# Shaping a minibinder against a DUF2384 protein

The target, a DUF2384 domain-containing protein from Bacteroidota: MKIIKNGISKTYLEVLKKATSLDYDSLAGALSVTRATLINKKGTEKFSGQISERIVSLADLYSFGYEVFEDKDRFNKWMFIPNQALGGLAPFDIVDNYYGREEIRSLIGRVAYGVYS

The starting design, a 92-residue minibinder: MSEELKKLIEEMIEEGPDNLKARLLLALILQEQAEYEERIESLKEMAEKGIITKEQLDEKLKIVKEEMEGNEEEQIKRIRKILKEIKKKAKQ

Computed backbone of the complex, before any changes:
């Protein structure tokens, strides 16, 4: 029997936080949880399955953005810049839910194919 | 952890020190290793307390070992995929 994937550790979240340069308030907003929920976990302690799934989803989005932009700082800033393709919202304004993350991923992909170059 | 996995982890981090996928995978591998070690220690404690027999301990440890080996094979595949992606981008 394989070890059960029972959740993602605080250490995993800390790797993501460092790469994205998000403070805990922003990260909590992106994950639809309280700041206290994120901060009160330590090291090897694990988040719930729902929160863990949100963390992995956010990590996948940023990983894709970094691959396409080939510039982590530029992508990190782009997430906060109002975008006409999003009706004037910044990508970060809609990152807190599944449909928003899918829309952002689509927009990143259009950058990859030069649609907005 | 096998010498093959250790070597591949070192190569992955060396080739892509700022690669987010690589760093997240490392965090996951370390988490899984710690979870297996905790399961083994828990089983040994149960046998010491008489909750399970020595025969039951040996059987359960064999199952954990088999799971660890399968998980290691999966992690090697993931590392090789990331390394391939890193090296492909380096050629561009």
């Amino acid at each position: 029997m394989k070890i059960i994937k029972n959740g993602i550790s605080k250490t995993y979240l800390e790797v993501l936080k460092k790469a994205t340069s998000l403070d805990y308030d922003s990260l909590a907003g992106a994950l639809s949880v309280t700041r206290a929920t994120l901060i009160n976990k330590k090291g090897t302690e694990k988040f719930s399955g729902q929160i863990s799934e949100r963390i992995v989803s956010l990590a996948d989005l940023y990983s894709f953005g970094y691959e396409v932009f080939e510039d982590k700082d530029r992508f990190n800033k782009w997430m906060f810049i109002p975008n006409q393709a999003l009706g004037g919202l910044a990508p970060f304004d809609i990152v807190d839910n599944y449909y928003g993350r899918e829309e952002i991923r689509s927009l990143i992909g259009r950058v990859a194919y030069g649609v907005y170059s | 952890m096998s010498e093959e996995l250790k070597k591949l982890i070192e190569e992955m981090i060396e080739e892509g020190p700022d690669n987010l996928k690589a760093r997240l995978l490392l965090a996951l591998i370390l988490q899984e290793q710690a979870e297996y070690e905790e399961r083994i220690e828990s089983l040994k404690e149960m046998a010491e307390k008489g909750i399970i027999t020595k025969e039951q301990l040996d059987e359960k440890l064999k199952i954990v070992k088999e799971e660890m080996e399968g998980n290691e094979e999966e992690q090697i595949k993931r590392i090789r995929k990331i390394l391939k992606e890193i090296k492909k981008k380096a050629k561009q």

The site combines a largely nonpolar helical surface, including target Tyr12, Val15, Tyr62 and Tyr66, with loops that offer backbone hydrogen-bonding groups and the charge of target Lys46. The binder lays its second helix across both regions.

All structures and binding changes here come from computational prediction, with nothing measured at the bench. A script picks the substitutions, and each candidate is compared with its parent, the best design so far.

## The polar contacts with the loops

The first candidate combines Q31R and E35A. Binder Gln31 hydrogen-bonds to target Ser9 and the backbone of Gly7 and Ser9, while binder Glu35 forms a salt bridge with target Lys46. Predicted binding is much weaker, and no reliable bound arrangement emerges. Losing an acid and adding a positive charge near a lysine may both hurt.

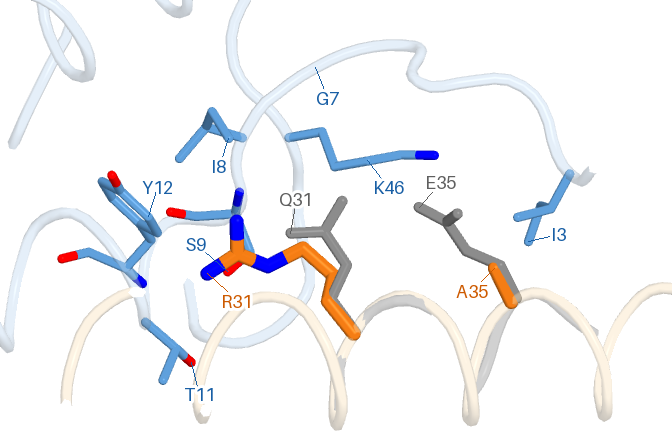
Q31R and E35A are overlaid on the parent's pose near target Gly7, Ser9 and Lys46, with old side chains gray, new ones orange and target residues blue. Only one of the repeated predictions is pictured each time, with dashes for its possible hydrogen bonds; the description keeps to bonds found in a majority of the models.

Next, E35D shortens the acid paired with target Lys46, and Y36F removes the hydroxyl from a binder tyrosine with no lasting target contact. The calculation favors this candidate, which becomes the parent. Binder Asp35 keeps the salt bridge, and Phe36 still lacks a steady partner. Binder Gln31 now rests against target Lys46, and binder Asp18 gains a backbone hydrogen bond to target Lys72. The shorter acid may let the helix settle differently, though neither substitution is tested alone.

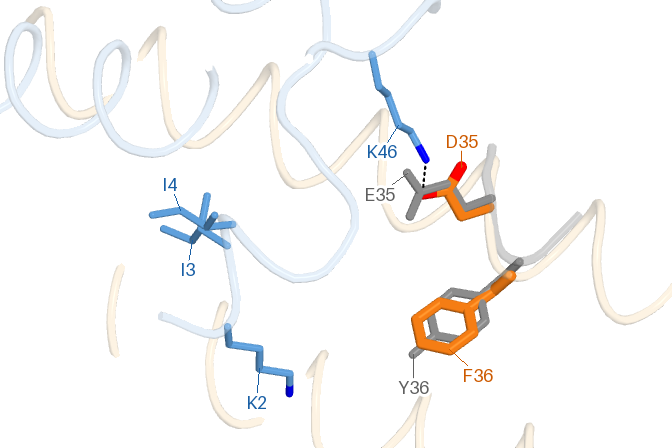
E35D and Y36F appear with target Ile3, Ile4 and Lys46.

## The middle of the second helix

R23K, L24N and Q31E come together. Binder Arg23 grazes target Val15, binder Leu24 sits against target Tyr12 and Val15, and binder Gln31 hydrogen-bonds to the target loop. The combination is strongly disfavored by the calculation, leaving its placement uncertain. Asparagine probably suits a nonpolar patch poorly, and glutamate, though shaped like glutamine, lacks the amide's hydrogen-bond donor.

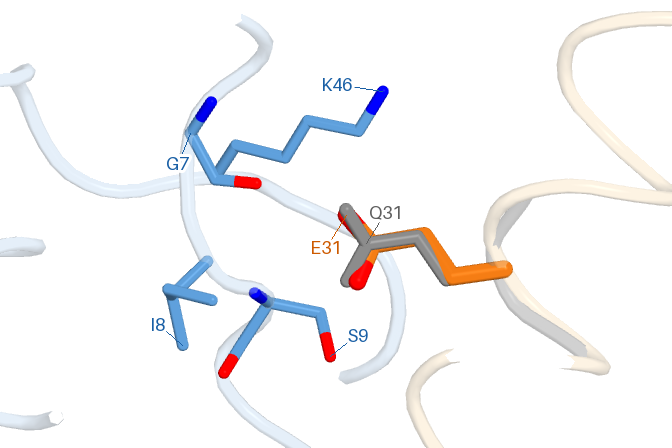
Q31E is superimposed on the parent's pose beside target Gly7, Ser9 and Lys46.

D18E lengthens the binder loop residue whose backbone bonds to target Lys72, while L24Y replaces the leucine against target Tyr12 and Val15. The result is far weaker predicted binding, with no dependable pose. Tyrosine may be too bulky for the leucine's space, although the loop change could contribute.

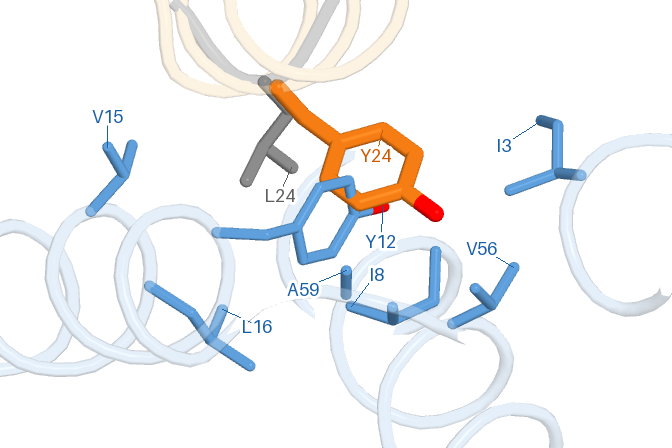
L24Y is laid onto the parent's pose among target Tyr12, Val15, Leu16 and Ala59.

Another candidate carries D18Y, L28W and Q31T. In the parent, these positions meet target Lys72, Ile3 and the loop around Ser9, respectively. Predicted binding weakens sharply, and the new contacts cannot be trusted. Threonine is probably too short to reproduce glutamine's hydrogen bonds, and tryptophan demands much more room than leucine.

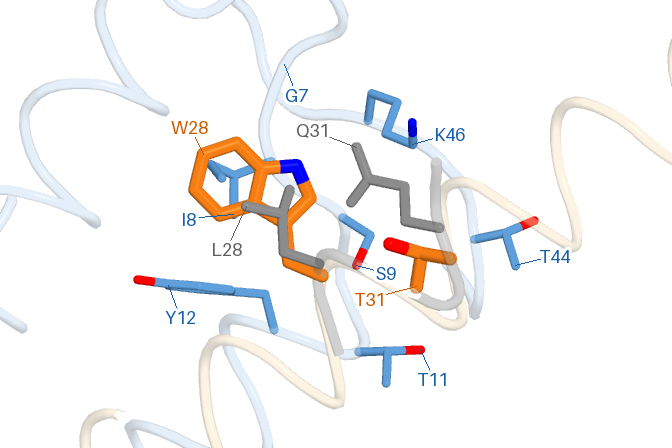
Q31T and L28W are shown with target Gly7, Ile8, Ser9 and Tyr12.

L28Y puts a ring in place of the leucine touching target Ile3, and N71Q alters a third-helix position without a steady target partner. This pair is disfavored by the calculation. Binder Tyr28 still touches target Ile3 and binder Gln71 gains nothing, so the contacts do not explain the loss.

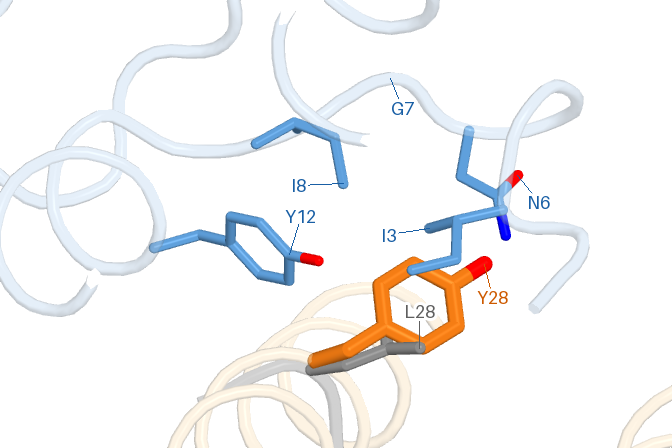
L28Y is drawn near target Ile3, Ile8 and Tyr12.

L28F changes the same leucine beside target Ile3, now with I13L, which is in the binder's first helix and has no regular target contact. Predicted binding is weaker. Binder Phe28 keeps the contact with target Ile3, and binder Leu13 makes none. The contacts again offer no reason, but the similar results with tyrosine and phenylalanine suggest that a flat ring fits less well than leucine.

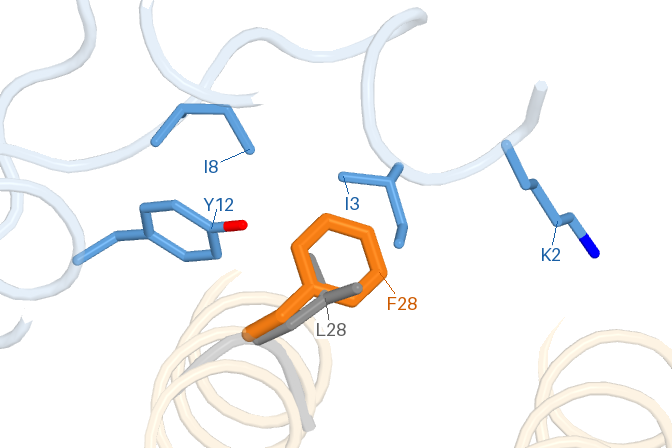
Target Ile3, Ile8 and Tyr12 are shown around L28F.

L24A trims the side chain lying on target Tyr12 and Val15, and K89Y replaces a third-helix lysine that hydrogen-bonds to the backbone of target Glu67. The calculation strongly disfavors the pair and finds no convincing complex. Alanine probably leaves the nonpolar patch poorly covered, though losing the lysine may also matter.

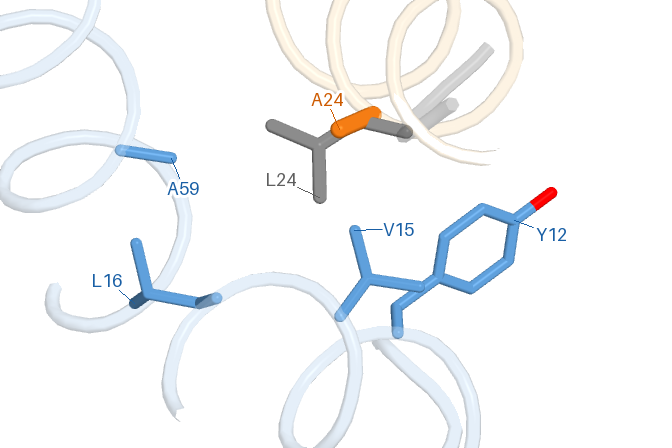
L24A appears with target Tyr12, Val15, Leu16 and Ala59.

## Along the helix, between target Ile4 and Ser63

E32D and R39A shorten two second-helix residues, neither in sustained contact with the target. Predicted binding is stronger, and both substitutions pass into the parent. Binder Asp32 now lies against target Ile4, and binder Ala39 brushes target Ile3. Binder Asp35 also reaches target Ile4 and hydrogen-bonds to the backbone of target Lys5, while binder Leu28 meets target Tyr12. Smaller side chains plausibly let the target's N-terminal segment approach, so even positions without contacts can shape an interface.

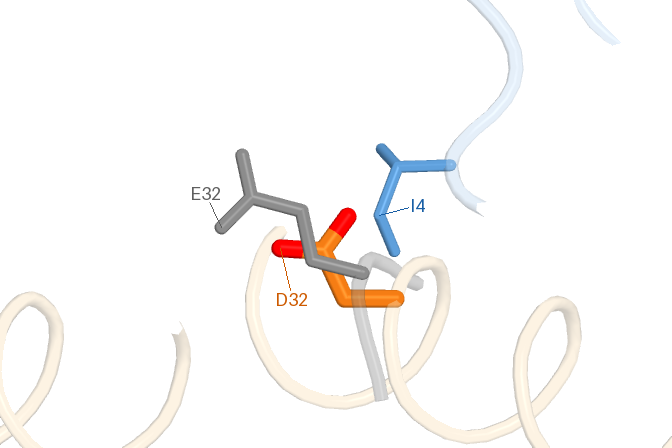
E32D is shown beside target Ile4.

K21L replaces the lysine resting on target Ser63, and L43S replaces a leucine that only skims target Met1. This candidate is heavily disfavored by the calculation and cannot be placed reliably. Such modest contacts hardly explain so large a loss; the swaps in polarity may disturb the binder's own helices.

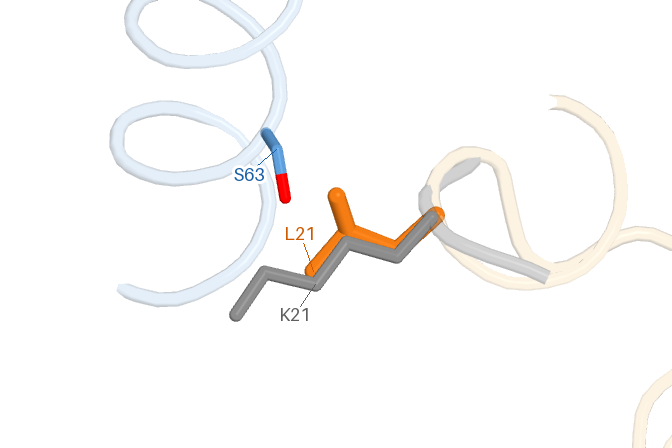
K21L is drawn next to target Ser63.

D18Q is then paired with L28F. In this parent, binder Asp18 lightly touches target Lys72, and binder Leu28 leans on target Tyr12. Binding is predicted to be much weaker, with no trustworthy arrangement. That fits the earlier results for rings at binder position 28, but the greater loss could reflect either the loop substitution or the changed parent.

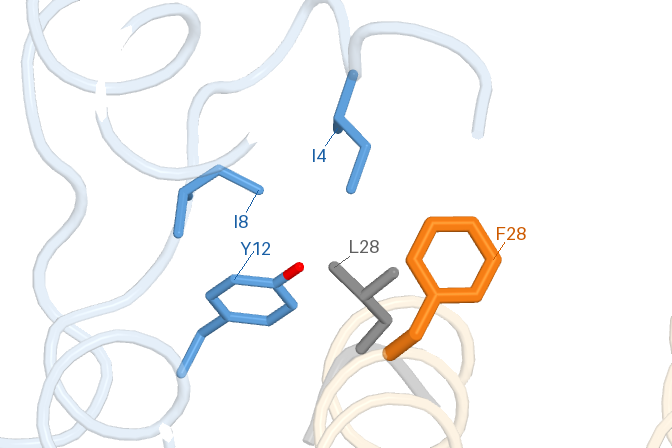
L28F appears among target Ile4, Ile8 and Tyr12.

## The helical surface of the target

K21R, L24F and K60R each enlarge a side chain while keeping its general character. Binder Lys21 contacts target Ser63, binder Leu24 covers target Tyr12 and Val15, and binder Lys60, in the third helix, just reaches target Met1. The calculation disfavors the set by a wide margin, and the pose is unresolved. As with tyrosine, a ring at binder position 24 may be too large, though the arginines cannot be excluded as causes.

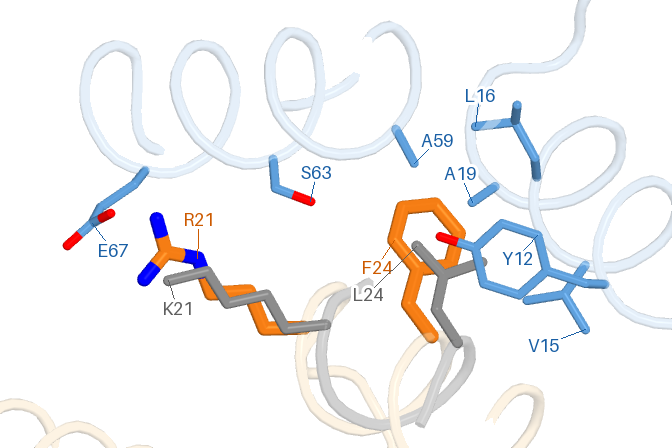
L24F and K21R are shown with target Tyr12, Val15, Ser63 and Glu67.

L20F enlarges the leucine lying against target Tyr62, Ser63 and Tyr66. With it come I40K and K44E, farther along the second helix at positions lacking steady target contacts. Predicted binding strengthens, and all three are carried forward. Binder Phe20 keeps the leucine's partners and adds target Val15, Leu16, Ala19 and Ala59. Binder Gln31 and Ala34 gain contact with target Thr44, while binder Lys21 and Lys89 let go of target Ser63, Glu67 and Glu70. The ring probably fills a nonpolar hollow between target helices, although its effect is not isolated.

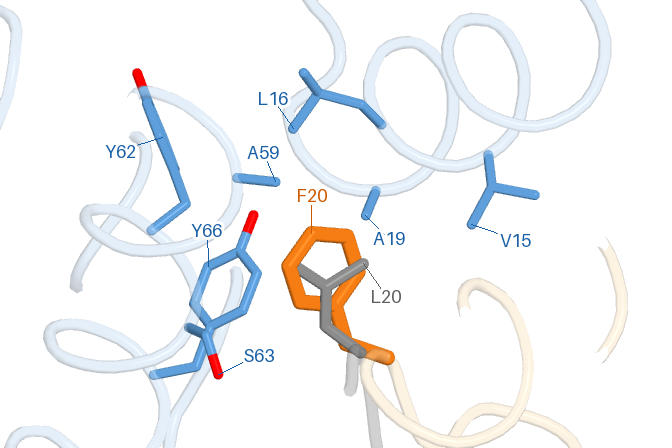
L20F is drawn among target Val15, Leu16, Ala19, Ala59, Tyr62, Ser63 and Tyr66.

F20L returns that phenylalanine to leucine, while A27I enlarges the alanine against target Thr11 and Tyr12. Predicted binding is far weaker. Binder Leu20 holds only target Ala19 and Tyr66. Binder Ile27 adds target Val15, but binder Gln31 and Ala34 lose their packing against the target's Thr44 loop. This supports a role for the ring, though the branched isoleucine may also push the helix away.

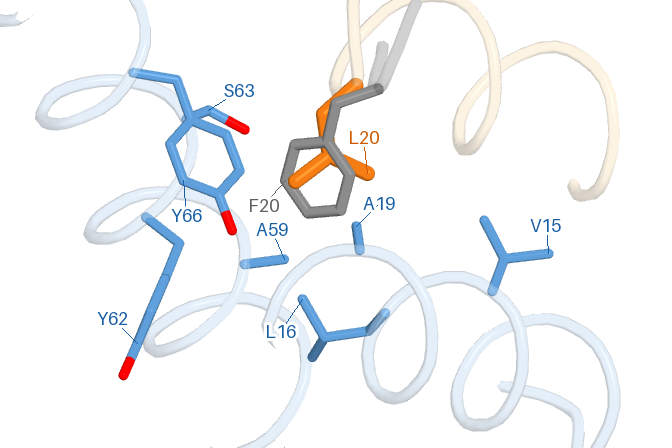
F20L appears with target Val15, Ala19, Tyr62 and Tyr66.

## Around target Tyr12 and the N-terminal segment

L28G removes the side chain touching target Tyr12, and D32V replaces the aspartate beside target Ile4. The pair is strongly disfavored by the calculation, which settles on no clear binding mode. Glycine offers no side chain for packing, and both glycine and valine are relatively poor helix formers, so the helix itself may suffer.

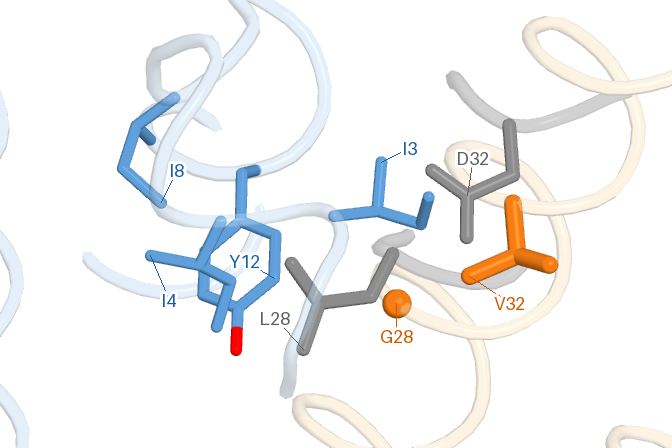
L28G and D32V are shown near target Ile3, Ile4, Ile8 and Tyr12.

Q31D alters the glutamine that bonds to target Gly7 and Ser9 and lies against target Thr44 and Lys46. Alongside it, E67K reverses the charge of binder Glu67, a third-helix neighbor of target Ile3. Much weaker binding is predicted. Binder Asp31 retains a hydrogen bond to target Ser9 and contact with Lys46 but loses the backbone bonds, and binder Lys67 only grazes target Ile3 and Ile4. Packing also thins at binder Phe20, Asp32 and Ala34. Aspartate probably lacks both the reach and the donor that this loop needs.

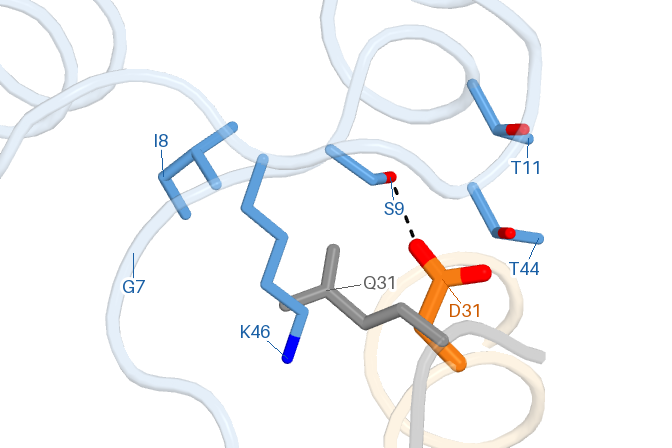
Q31D is drawn with target Gly7, Ser9, Thr44 and Lys46.

L24E and A27Y change binder residues a helical turn apart, the leucine touching target Tyr12 and Val15 and the alanine touching target Thr11 and Tyr12. The calculation heavily disfavors them and yields no credible pose. Burying a charge on a nonpolar surface and fitting a ring into an alanine's space are both likely costs.

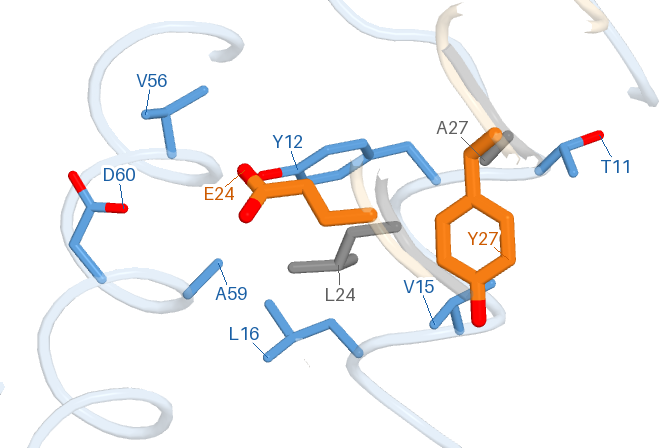
A27Y and L24E are overlaid on the parent's pose near target Thr11, Tyr12 and Val15.

D18E, L30V and D35G are tried together. Binder Asp18 bonds through its backbone to target Lys72, and binder Leu30 brushes target Thr44. Binder Asp35 contacts target Ile4, the Lys5 backbone and the charge of Lys46. Predicted binding is greatly weakened, and the geometry is uncertain. Losing the acid is a plausible cause, consistent with the earlier E35A candidate, but neither case isolates it.

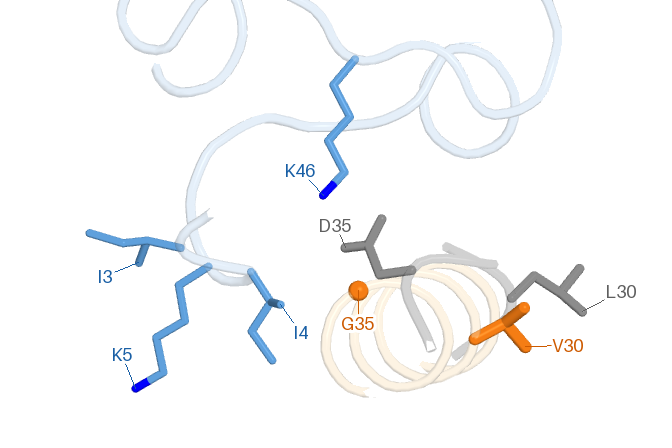
D35G and L30V appear with target Ile4, Lys5 and Lys46.

N19Q lengthens a binder loop residue with no persistent target contact, and F36R replaces a phenylalanine that in this parent rests on target Ile3 and Ile4. The candidate is strongly disfavored by the calculation. Neither new residue holds a target contact, and binder Asp32 and Asp35 both lose their packing against target Ile4. The ring may help keep this target segment in place for its neighbors.

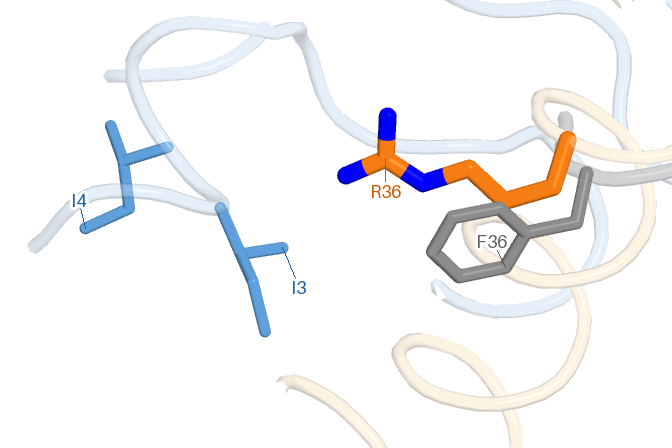
F36R is shown beside target Ile3 and Ile4.

## The whole interface

The best design is the candidate that introduces L20F, I40K and K44E while inheriting E35D, Y36F, E32D and R39A. Its predicted binding is much stronger than that of the start, and its interface is modelled with confidence.

Its sequence: MSEELKKLIEEMIEEGPDNFKARLLLALILQDQADFEEAKESLEEMAEKGIITKEQLDEKLKIVKEEMEGNEEEQIKRIRKILKEIKKKAKQ

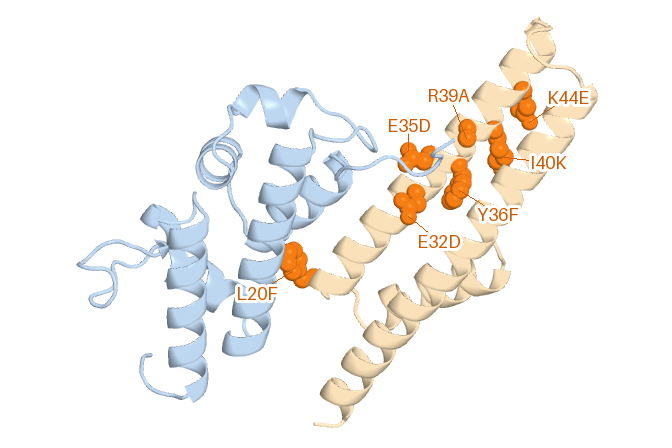
The final complex shows the target in pale blue and the binder in pale orange, with side chains that differ from the start as orange spheres.

Because every candidate changes several residues, preferences at single positions remain inferences. Against the target's helices, the predictions favor nonpolar side chains matched to the available space. Binder Phe20 spans the hollow from target Val15 to Tyr66, binder Leu24 and Leu28 meet target Tyr12, and the small binder Ala27 fits beside target Thr11.

Against the loops, they favor a long neutral amide, binder Gln31, for the backbone of target Gly7 and Ser9, and a short acid, binder Asp35, for target Lys5 and Lys46. Target Ile3 and Ile4 appear best served by nonpolar binder Phe36, with short side chains at binder positions 32 and 39 and support from binder Val64 and Glu67.

In the binder, the predictions argue against rings at positions 24 and 28, polar or tiny residues at 24, bulk at 27, arginine at 36, glycine in the contacting helix, and replacing Gln31. Candidates that replace Asp18 or Lys21 also fare poorly, though other substitutions could account for those losses.